# Binder variants against a BIG2 domain-containing protein

The target was a BIG2 domain-containing protein, and the binder was a 92-residue minibinder.

Target sequence: MTRKLKLYSNDEVVASAEGDGRVNVSLSGLEPATTYPKGKYKVAFEENGKESEKVDVPEFTTNSILITSISFVPESKTISNGTNEQLEPNISPSTATDKSLSYVSNAPETVSVDENTGVINALQTGEAVITATTKDGSNKTAQITITVE

Starting binder sequence, the first reference: DKHVYPNMFFIIEADGVIFIAIIDKQKLTATTVAVPKEEAETPDDIIKIISEEFKAKFISSEKAKDENGKDIIIFTFEDEDGNILIFKYHPN

Predicted complex (target, then binder):
Amino acid sequence: MTRKLKLYSNDEVVASAEGDGRVNVSLSGLEPATTYPKGKYKVAFEENGKESEKVDVPEFTTNSILITSISFVPESKTISNGTNEQLEPNISPSTATDKSLSYVSNAPETVSVDENTGVINALQTGEAVITATTKDGSNKTAQITITVE
Amino acid sequence: DKHVYPNMFFIIEADGVIFIAIIDKQKLTATTVAVPKEEAETPDDIIKIISEEFKAKFISSEKAKDENGKDIIIFTFEDEDGNILIFKYHPN
Repeated sequence: MTRKLKLYSNDEVVASAEGDGRVNVSLSGLEPATTYPKGKYKVAFEENGKESEKVDVPEFTTNSILITSISFVPESKTISNGTNEQLEPNISPSTATDKSLSYVSNAPETVSVDENTGVINALQTGEAVITATTKDGSNKTAQITITVE
Repeated sequence: DKHVYPNMFFIIEADGVIFIAIIDKQKLTATTVAVPKEEAETPDDIIKIISEEFKAKFISSEKAKDENGKDIIIFTFEDEDGNILIFKYHPN
């Protein structure tokens, strides 16, 4: 006896499978950090051309995607006195839910940095190390050395 | 810690069929398994189905309460890659 298991979203079949006895169907690509209300997804089975009543999937909430690494490439840079620049660290994975960072300069009199935006200003000749830190609880950091000429 | 439960499942009966919906909240997947009611009558049946469908080894079960104070069972499995799978079972 063949059964067809159907997964619905918004009254459309978004996944299905057929089998004899135990049947499973999978759906990937759910959104991270998202609450799906009861009935957003429904399940039904079909046997001998007849579909059962659709049954609501209970409410569920997906997890956020945490940052696994952060880096500067290159890890050092020379800029002219009096310039400003946007730091652009690499963040992995690109799908991380909250990619916001905090920034600090070890020598703000030489190179200042906006704590929230990562915009640096070269203020005098010398060297500074800028540290970017994740805010999503992953506790990742990266550093770039800025040399002002 | 409640965010260490990356899976959620529920069991629904309709027309002599048991639906087991498994949400992997971390991998962002949803899997639904349909089995004849006769094959999913006990918690041990549910454990066997999960073990077979996810190729996972049953580790333990633990009695707990949900946020509304209702009894639940928390199942812990380990998959072939060594990942810990945690399922919250409402026995009714």

Every structure and every binding outcome described here was inferred by computation, and none was measured.

## 1. H3->T + F10->W

The first variant carried two swaps in the binder. H3, in the loop near the N-terminus, had no steady contact with the target. F10, on the first strand, lay against the target's V57 and P58. The swaps therefore exchanged one idle polar residue for a smaller one, and one aromatic ring for a larger one.

Binding was predicted to be essentially unchanged, so the reference stayed as it was. T3 still found no partner, and W10 covered the same V57 and P58. A likely reading is that either aromatic side chain suits this greasy patch, although the paired swaps could hide small opposing effects.

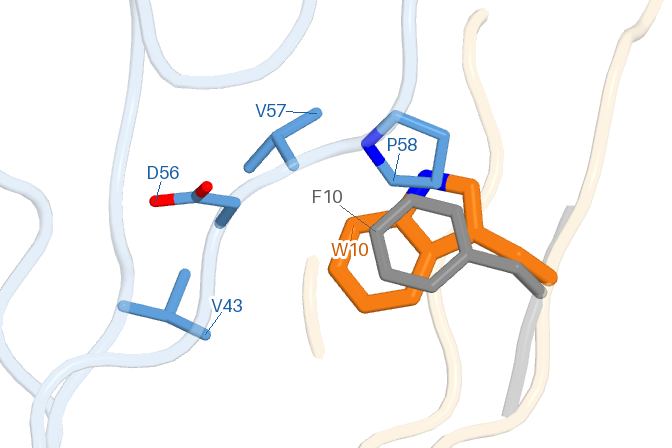
Close-up of F10->W, with the old side chain in gray, the new one in orange and the target's V43, D56, V57 and P58 in blue. Here and below, any dashes link polar atoms that lie close in one sampled model; some don't hold up in repeat predictions, and the text doesn't count them.

## 2. V33->T

V33 sits on the binder's third strand, the one that runs along the target's V23 to S28 strand. Its side chain rested against the target's R22 and N24. The swap to threonine kept a similar size but replaced a methyl group with a hydroxyl.

This variant was predicted to impair binding, and V33 was retained. T33 did form hydrogen bonds, one to N24 and one to the backbone of V23, but its packing against R22 and N24 was gone. The new polar contacts apparently did not repay the lost hydrophobic one.

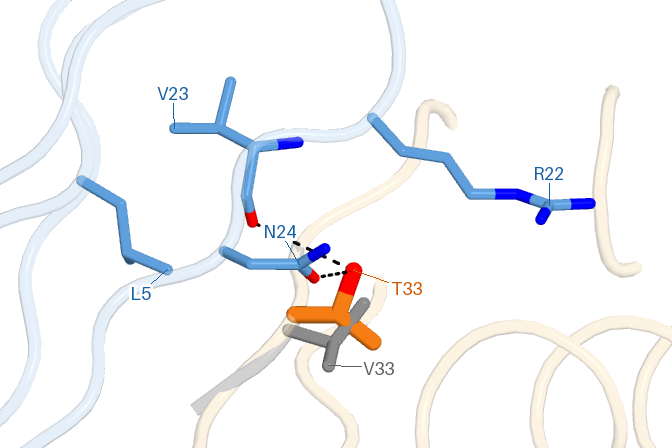
Close-up of V33->T beside the target's L5, R22, V23 and N24.

## 3. Y5->T + E53->D

Y5 lies in the N-terminal loop and had no steady target contact. The binder's E53, on its first helix, formed a salt bridge with the target's R22, packed against the same residue, and hydrogen-bonded to N24. The second swap kept the acid but shortened its side chain.

Together the swaps were predicted to improve binding, and both were carried into the new reference. T5 still touched nothing steadily, while D53 kept the salt bridge and the hydrogen bond but not the packing. Elsewhere, the binder's M8 now reached P58 and E59, and I12 reached P58. The contacts cannot say which swap deserved the credit.

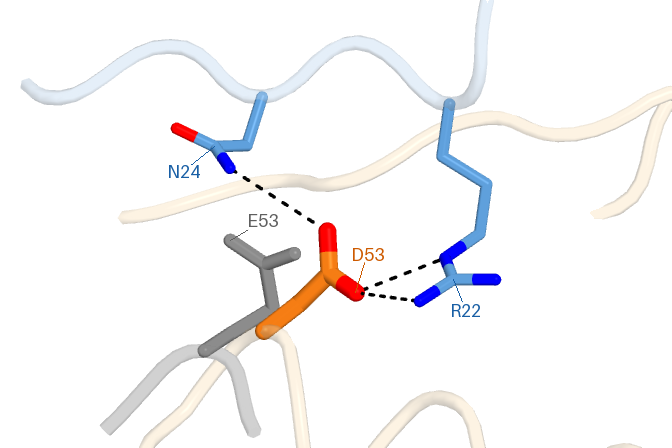
Close-up of E53->D beside the target's R22 and N24.

## 4. D53->E

This variant returned position 53 to glutamate while leaving T5 in place, so it tested one half of the previous pair. In the reference, the binder's D53 held a salt bridge with the target's R22 and a hydrogen bond to N24.

The return to glutamate was predicted to impair binding, so D53 stayed. With T5 present, then, aspartate was the favored acid, while the separate effect of T5 remained unknown. E53 kept both polar contacts and regained its packing on R22, so its own contacts do not explain the loss. Some contacts did disappear elsewhere: I12 with P58, and the binder's D15 with the target's S52 and the backbone of the target's own E53.

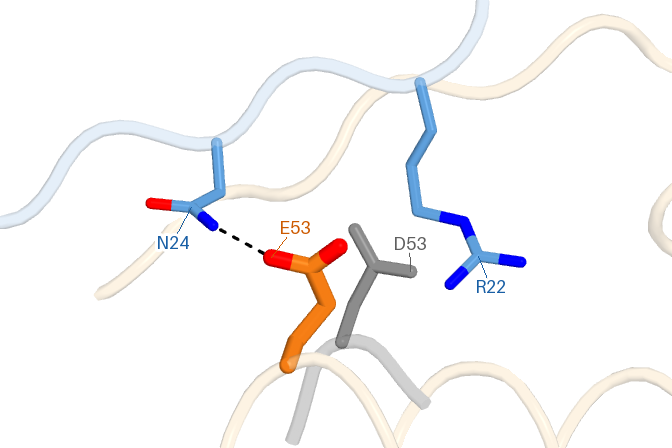
Close-up of D53->E beside the target's R22 and N24.

## 5. V4->Q

V4 is in the N-terminal loop, near the target's N63 to L66 stretch, yet it made no steady contact there. The swap replaced a small hydrophobic side chain with a longer, polar one ending in an amide.

It was predicted to improve binding, and Q4 joined the reference. The new side chain packed against N63 and L66 and hydrogen-bonded to S64, both to its side chain and to its backbone. The backbone of the neighboring T5 also gained a hydrogen bond to N63. Glutamine probably suits this place because it has both the length to reach a polar stretch and the groups to hydrogen-bond with it.

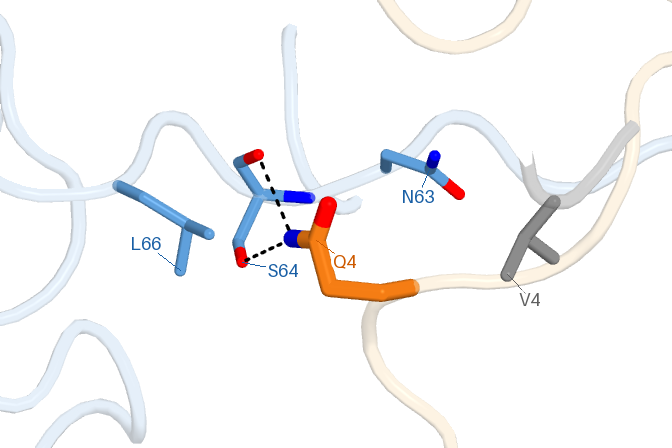
Close-up of V4->Q beside the target's N63, S64 and L66, with the old binder laid onto the new pose.

## 6. D15->S

D15 occupies the loop between the binder's first two strands. It packed against the target's S52 and E53, and its side chain hydrogen-bonded to the backbone of that E53. Serine is also polar, but shorter and uncharged.

The variant was predicted to impair binding, and D15 was kept. S15 retained only a marginal contact with the target's E53 and lost the hydrogen bond. M8 also lost P58, though L28 gained a contact with E31. The simplest inference is that serine was too short to replace what aspartate had been doing.

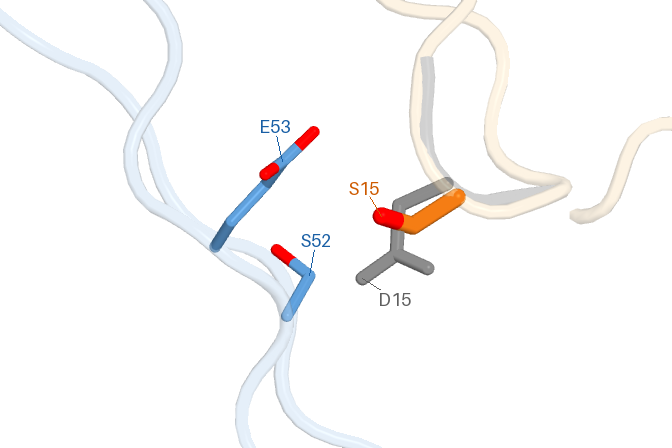
Close-up of D15->S beside the target's S52 and E53.

## 7. Q4->T

Position 4 was then tried with threonine, a polar residue much shorter than glutamine. The reference's Q4 packed against the target's N63 and L66 and hydrogen-bonded to S64.

This swap was predicted to impair binding, leaving Q4 in the reference. T4 made no steady contact with the target, and the hydrogen bond from the T5 backbone to N63 went as well. Polarity alone was evidently not enough here. Side-chain length seems to matter too, since threonine, like the original valine, did not reach.

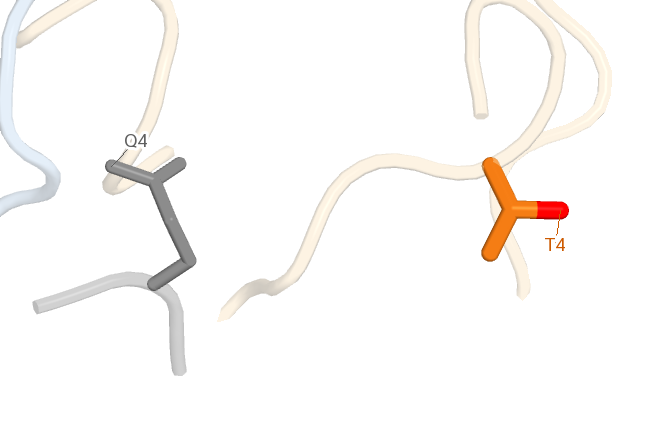
Close-up of Q4->T, with the old binder laid onto the new pose and no target residue close enough to be drawn.

## 8. L28->M

L28 begins the part of the binder's third strand that pairs with the target. Its backbone hydrogen-bonded with the backbones of G29 and L30, and its side chain lay against L30, P32 and T62. Methionine offered another hydrophobic side chain, unbranched and more flexible.

The predicted binding barely moved, and L28 remained. M28 reproduced both backbone pairings and all three side-chain contacts, while nearby Q26 gained a hydrogen bond to N63. The two residues are probably close enough in size and greasiness to be interchangeable here.

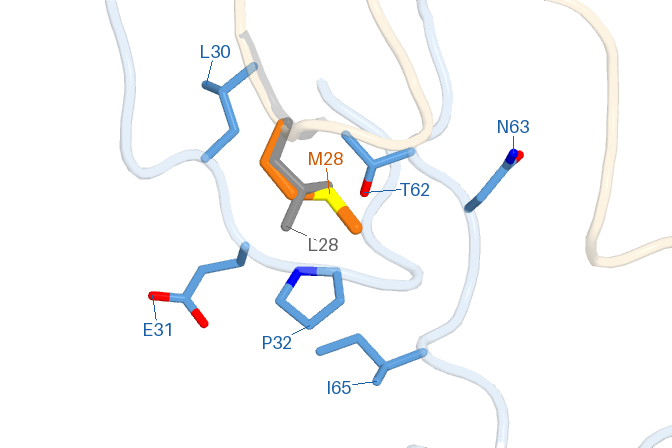
Close-up of L28->M beside the target's L30, E31, P32, T62, N63 and I65.

## 9. D53->E

The same swap at position 53 was tried again, now in a reference that also contained Q4. In this version, the binder's D53 packed against the target's R22 and formed a salt bridge with it.

This time glutamate was predicted to impair binding severely, and D53 stayed in place. Yet E53 kept the packing and the salt bridge, and even added a hydrogen bond to N24, while L28 gained E31. The listed contacts therefore offer no explanation. What can be said is that aspartate was favored over glutamate in both backgrounds where the single swap was made.

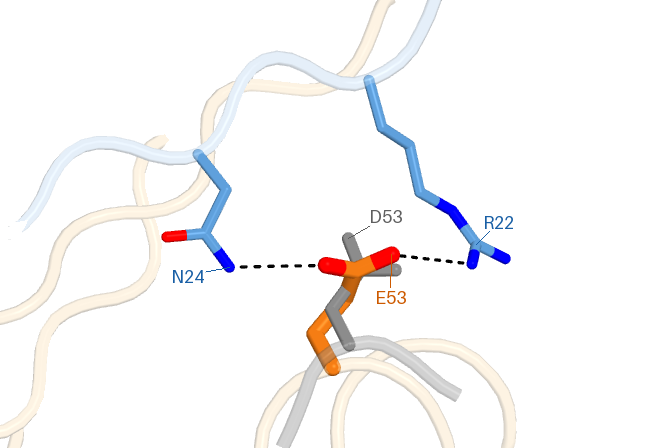
Close-up of D53->E in the reference containing Q4, beside the target's R22 and N24.

## 10. Q26->R

Q26 sits in the loop leading into the binder's third strand, where it made only a slight contact with the target's N63. Arginine is longer and carries a positive charge, next to a lysine already present at position 25.

The variant was predicted to impair binding, so Q26 was retained. R26 had no more hold on N63 than its predecessor, and M8 lost its contact with P58. The added charge found no acidic partner on the target, which may be part of the reason.

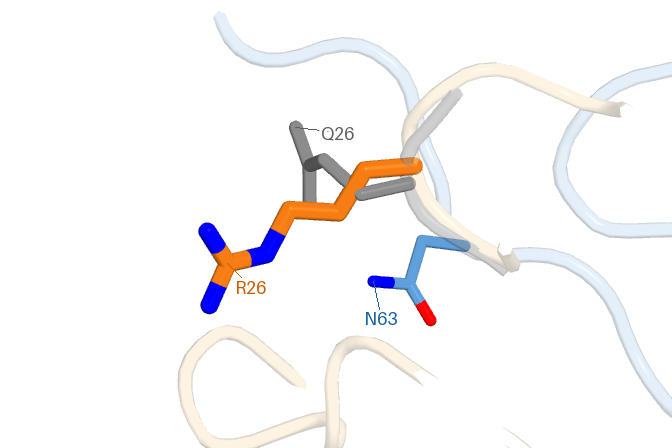
Close-up of Q26->R beside the target's N63.

## 11. D15->Y

The D15 loop position was next given a tyrosine, a large aromatic residue with no negative charge. The D15 side chain still packed against the target's S52 and E53 and hydrogen-bonded to the backbone of E53.

The swap was predicted to impair binding severely, and D15 stayed. The model did not settle on a reliable arrangement of the two proteins, so no contacts for Y15 can be read from it. Together with the serine result, this suggests that neither a shorter polar residue nor a bulky aromatic one replaces aspartate here.

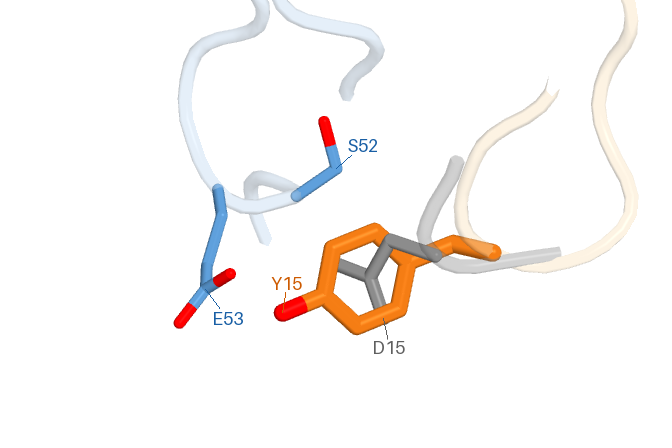
Close-up of D15->Y beside the target's S52 and E53.

## 12. K25->Q + P36->F

Two well-separated positions changed together. K25, in the loop before the third strand, packed against the target's T61, T62 and N63 and paired with N63 backbone to backbone. P36, at the far end of that strand, lay against R3 and F45.

The combination was predicted to impair binding, and neither swap was kept. Q25 still touched T62 and N63, and its side chain hydrogen-bonded to the backbones of T61 and N63. F36 kept R3 and F45 and added E47. M8, however, lost P58. Because the swaps came together, the loss cannot be assigned to either one, and the mostly preserved local contacts do not account for it.

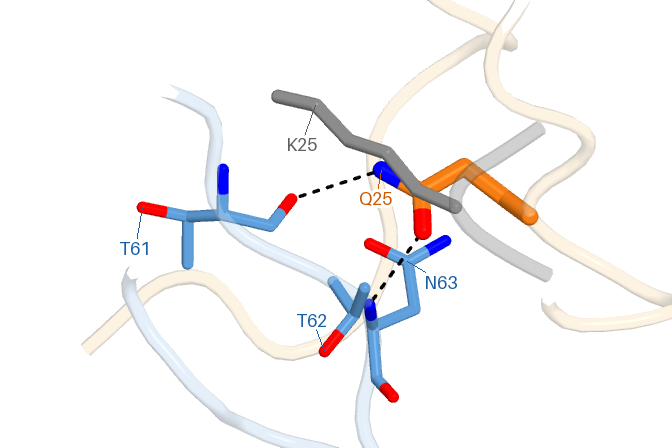
Close-up of K25->Q beside the target's T61, T62 and N63.

## 13. A30->L

A30 lies in the middle of the binder's third strand. Its backbone hydrogen-bonded with that of the target's L27, but its small side chain made no listed contact. Leucine kept the hydrophobic character and added considerable bulk.

The variant was predicted to improve binding, and L30 entered the reference. It kept the backbone pairing with L27 and now packed against the target's L7 and Y41. In addition, A14 touched the target's E53, and Q26 hydrogen-bonded to N63. The larger side chain probably helped by covering hydrophobic surface that alanine could not reach.

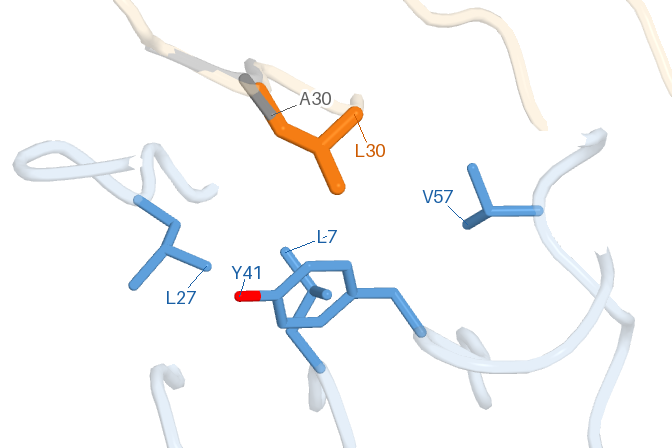
Close-up of A30->L beside the target's L7, L27, Y41 and V57.

## 14. V33->N

Position 33 was revisited with asparagine, more polar than the threonine tried earlier. V33 was still packed against the target's R22 and N24.

Asparagine was predicted to impair binding, and V33 stayed. N33 kept its contact with N24 but lost R22. Q26 also lost its hydrogen bond to N63, while L28 gained E31. Both polar substitutes at this position gave up the packing on R22, which fits a preference for a hydrophobic side chain.

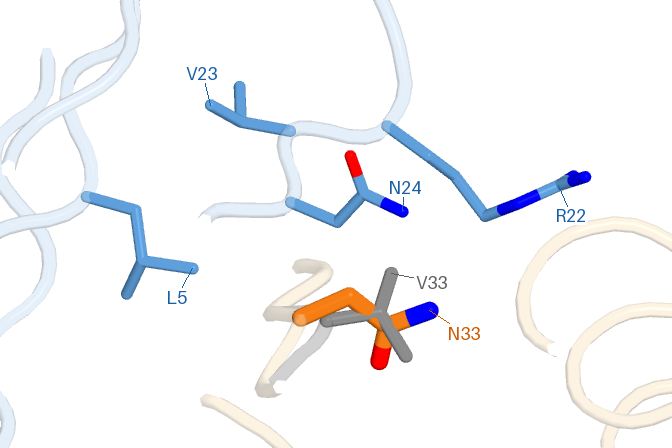
Close-up of V33->N beside the target's L5, R22, V23 and N24.

## 15. M8->Y

M8, on the binder's first strand, packed against the target's P58 and F60. Tyrosine could still offer a broad face to F60, but it is rigid and carries a hydroxyl.

The swap was predicted to impair binding, so M8 remained. Y8 held on to F60 but lost P58. Further away, the backbone pairing between H3 and S64 and the hydrogen bond from Q26 to N63 disappeared, and D15 came close to the target's like-charged E53. Flexible methionine may simply serve the two hydrophobic neighbors better than a rigid ring.

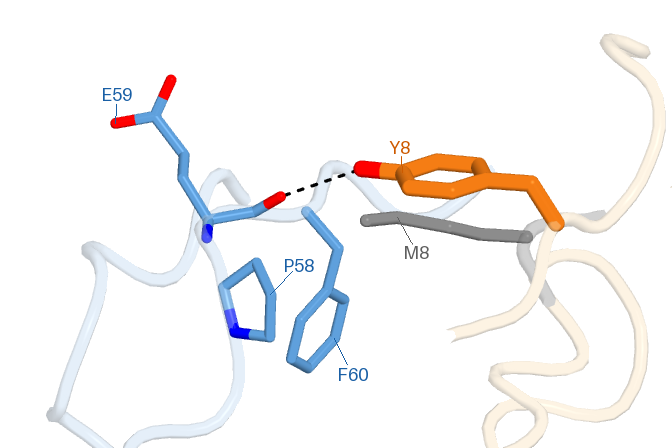
Close-up of M8->Y beside the target's P58, E59 and F60.

## 16. E52->F

E52, on the binder's first helix, formed a salt bridge with the target's R22. Phenylalanine removed the charge and put a hydrophobic ring in its place.

The variant was predicted to impair binding, and E52 was kept. F52 had only a faint contact with R22. L28 gained E31, but Q26 lost its hydrogen bond to N63. The ring could offer R22 neither an opposite charge nor a hydrogen bond, a plausible reason for the loss.

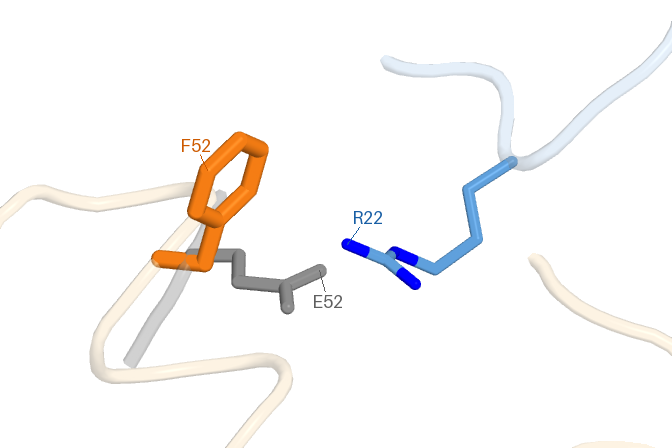
Close-up of E52->F beside the target's R22.

## 17. E52->Q

The same position was then given glutamine, which has nearly the shape of glutamate but no charge. The reference's E52 was still in its salt bridge with the target's R22.

Predicted binding stayed about level, so E52 was retained. Q52 replaced the salt bridge with a hydrogen bond to R22, although Q26 again lost its bond to N63. Keeping a polar link to the arginine, charged or not, appeared to be sufficient.

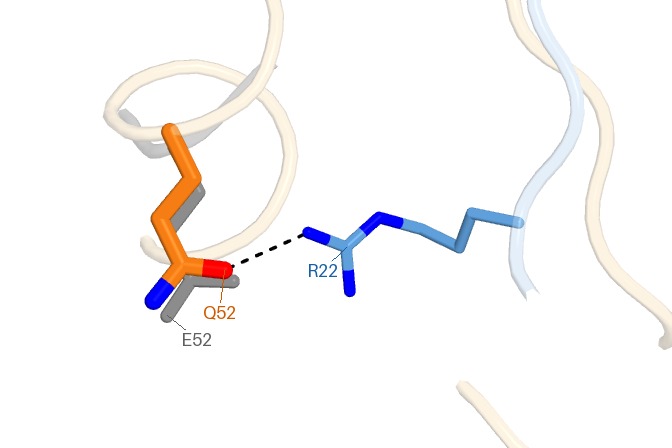
Close-up of E52->Q beside the target's R22.

## The final design

The overall best was the reference from the A30->L variant, which differs from the start by V4->Q, Y5->T, A30->L and E53->D. It was predicted to bind far better than the starting design, with a confidently modelled interface.

Final binder sequence: DKHQTPNMFFIIEADGVIFIAIIDKQKLTLTTVAVPKEEAETPDDIIKIISEDFKAKFISSEKAKDENGKDIIIFTFEDEDGNILIFKYHPN

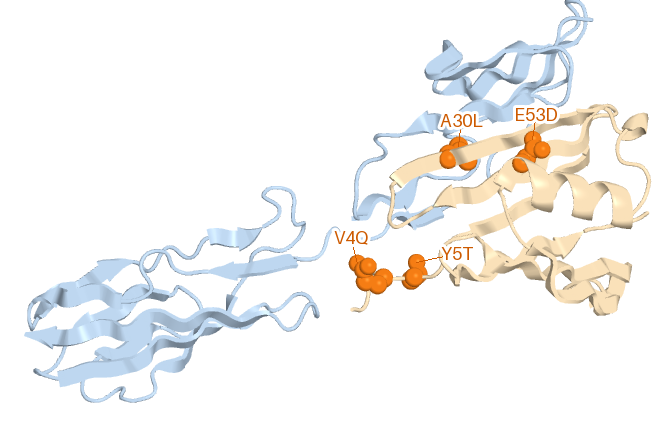
The whole final complex, with the target in pale blue, the binder in pale orange and the side chains that differ from the start as orange spheres.

## What this target wants from a binder

The predictions favor a binder strand laid along the target's V23 to L30 segment, with hydrophobic side chains facing inward. Position 30 rewarded a leucine that covers L7 and Y41, position 28 accepted leucine or methionine, and position 33 favored valine over threonine or asparagine. On the first strand, methionine at position 8 suited P58 and F60 better than tyrosine, while position 10 seemed to tolerate either aromatic ring against V57 and P58.

Around the target's R22, the binder's helix should offer polar partners. Glutamate and glutamine served about equally at position 52, and phenylalanine did not. Position 53 favored aspartate over glutamate, for reasons the contacts leave open. At N63 and S64, a glutamine at position 4 was long enough to hydrogen-bond, unlike valine or threonine. Aspartate at position 15 should be kept for its link to the backbone of the target's E53.

The predictions advise against polar substitutes at position 33, a short or bulky replacement for D15, and an arginine at position 26. The K25->Q and P36->F pair is also best avoided, though its separate effects are unknown, as is the contribution of T5.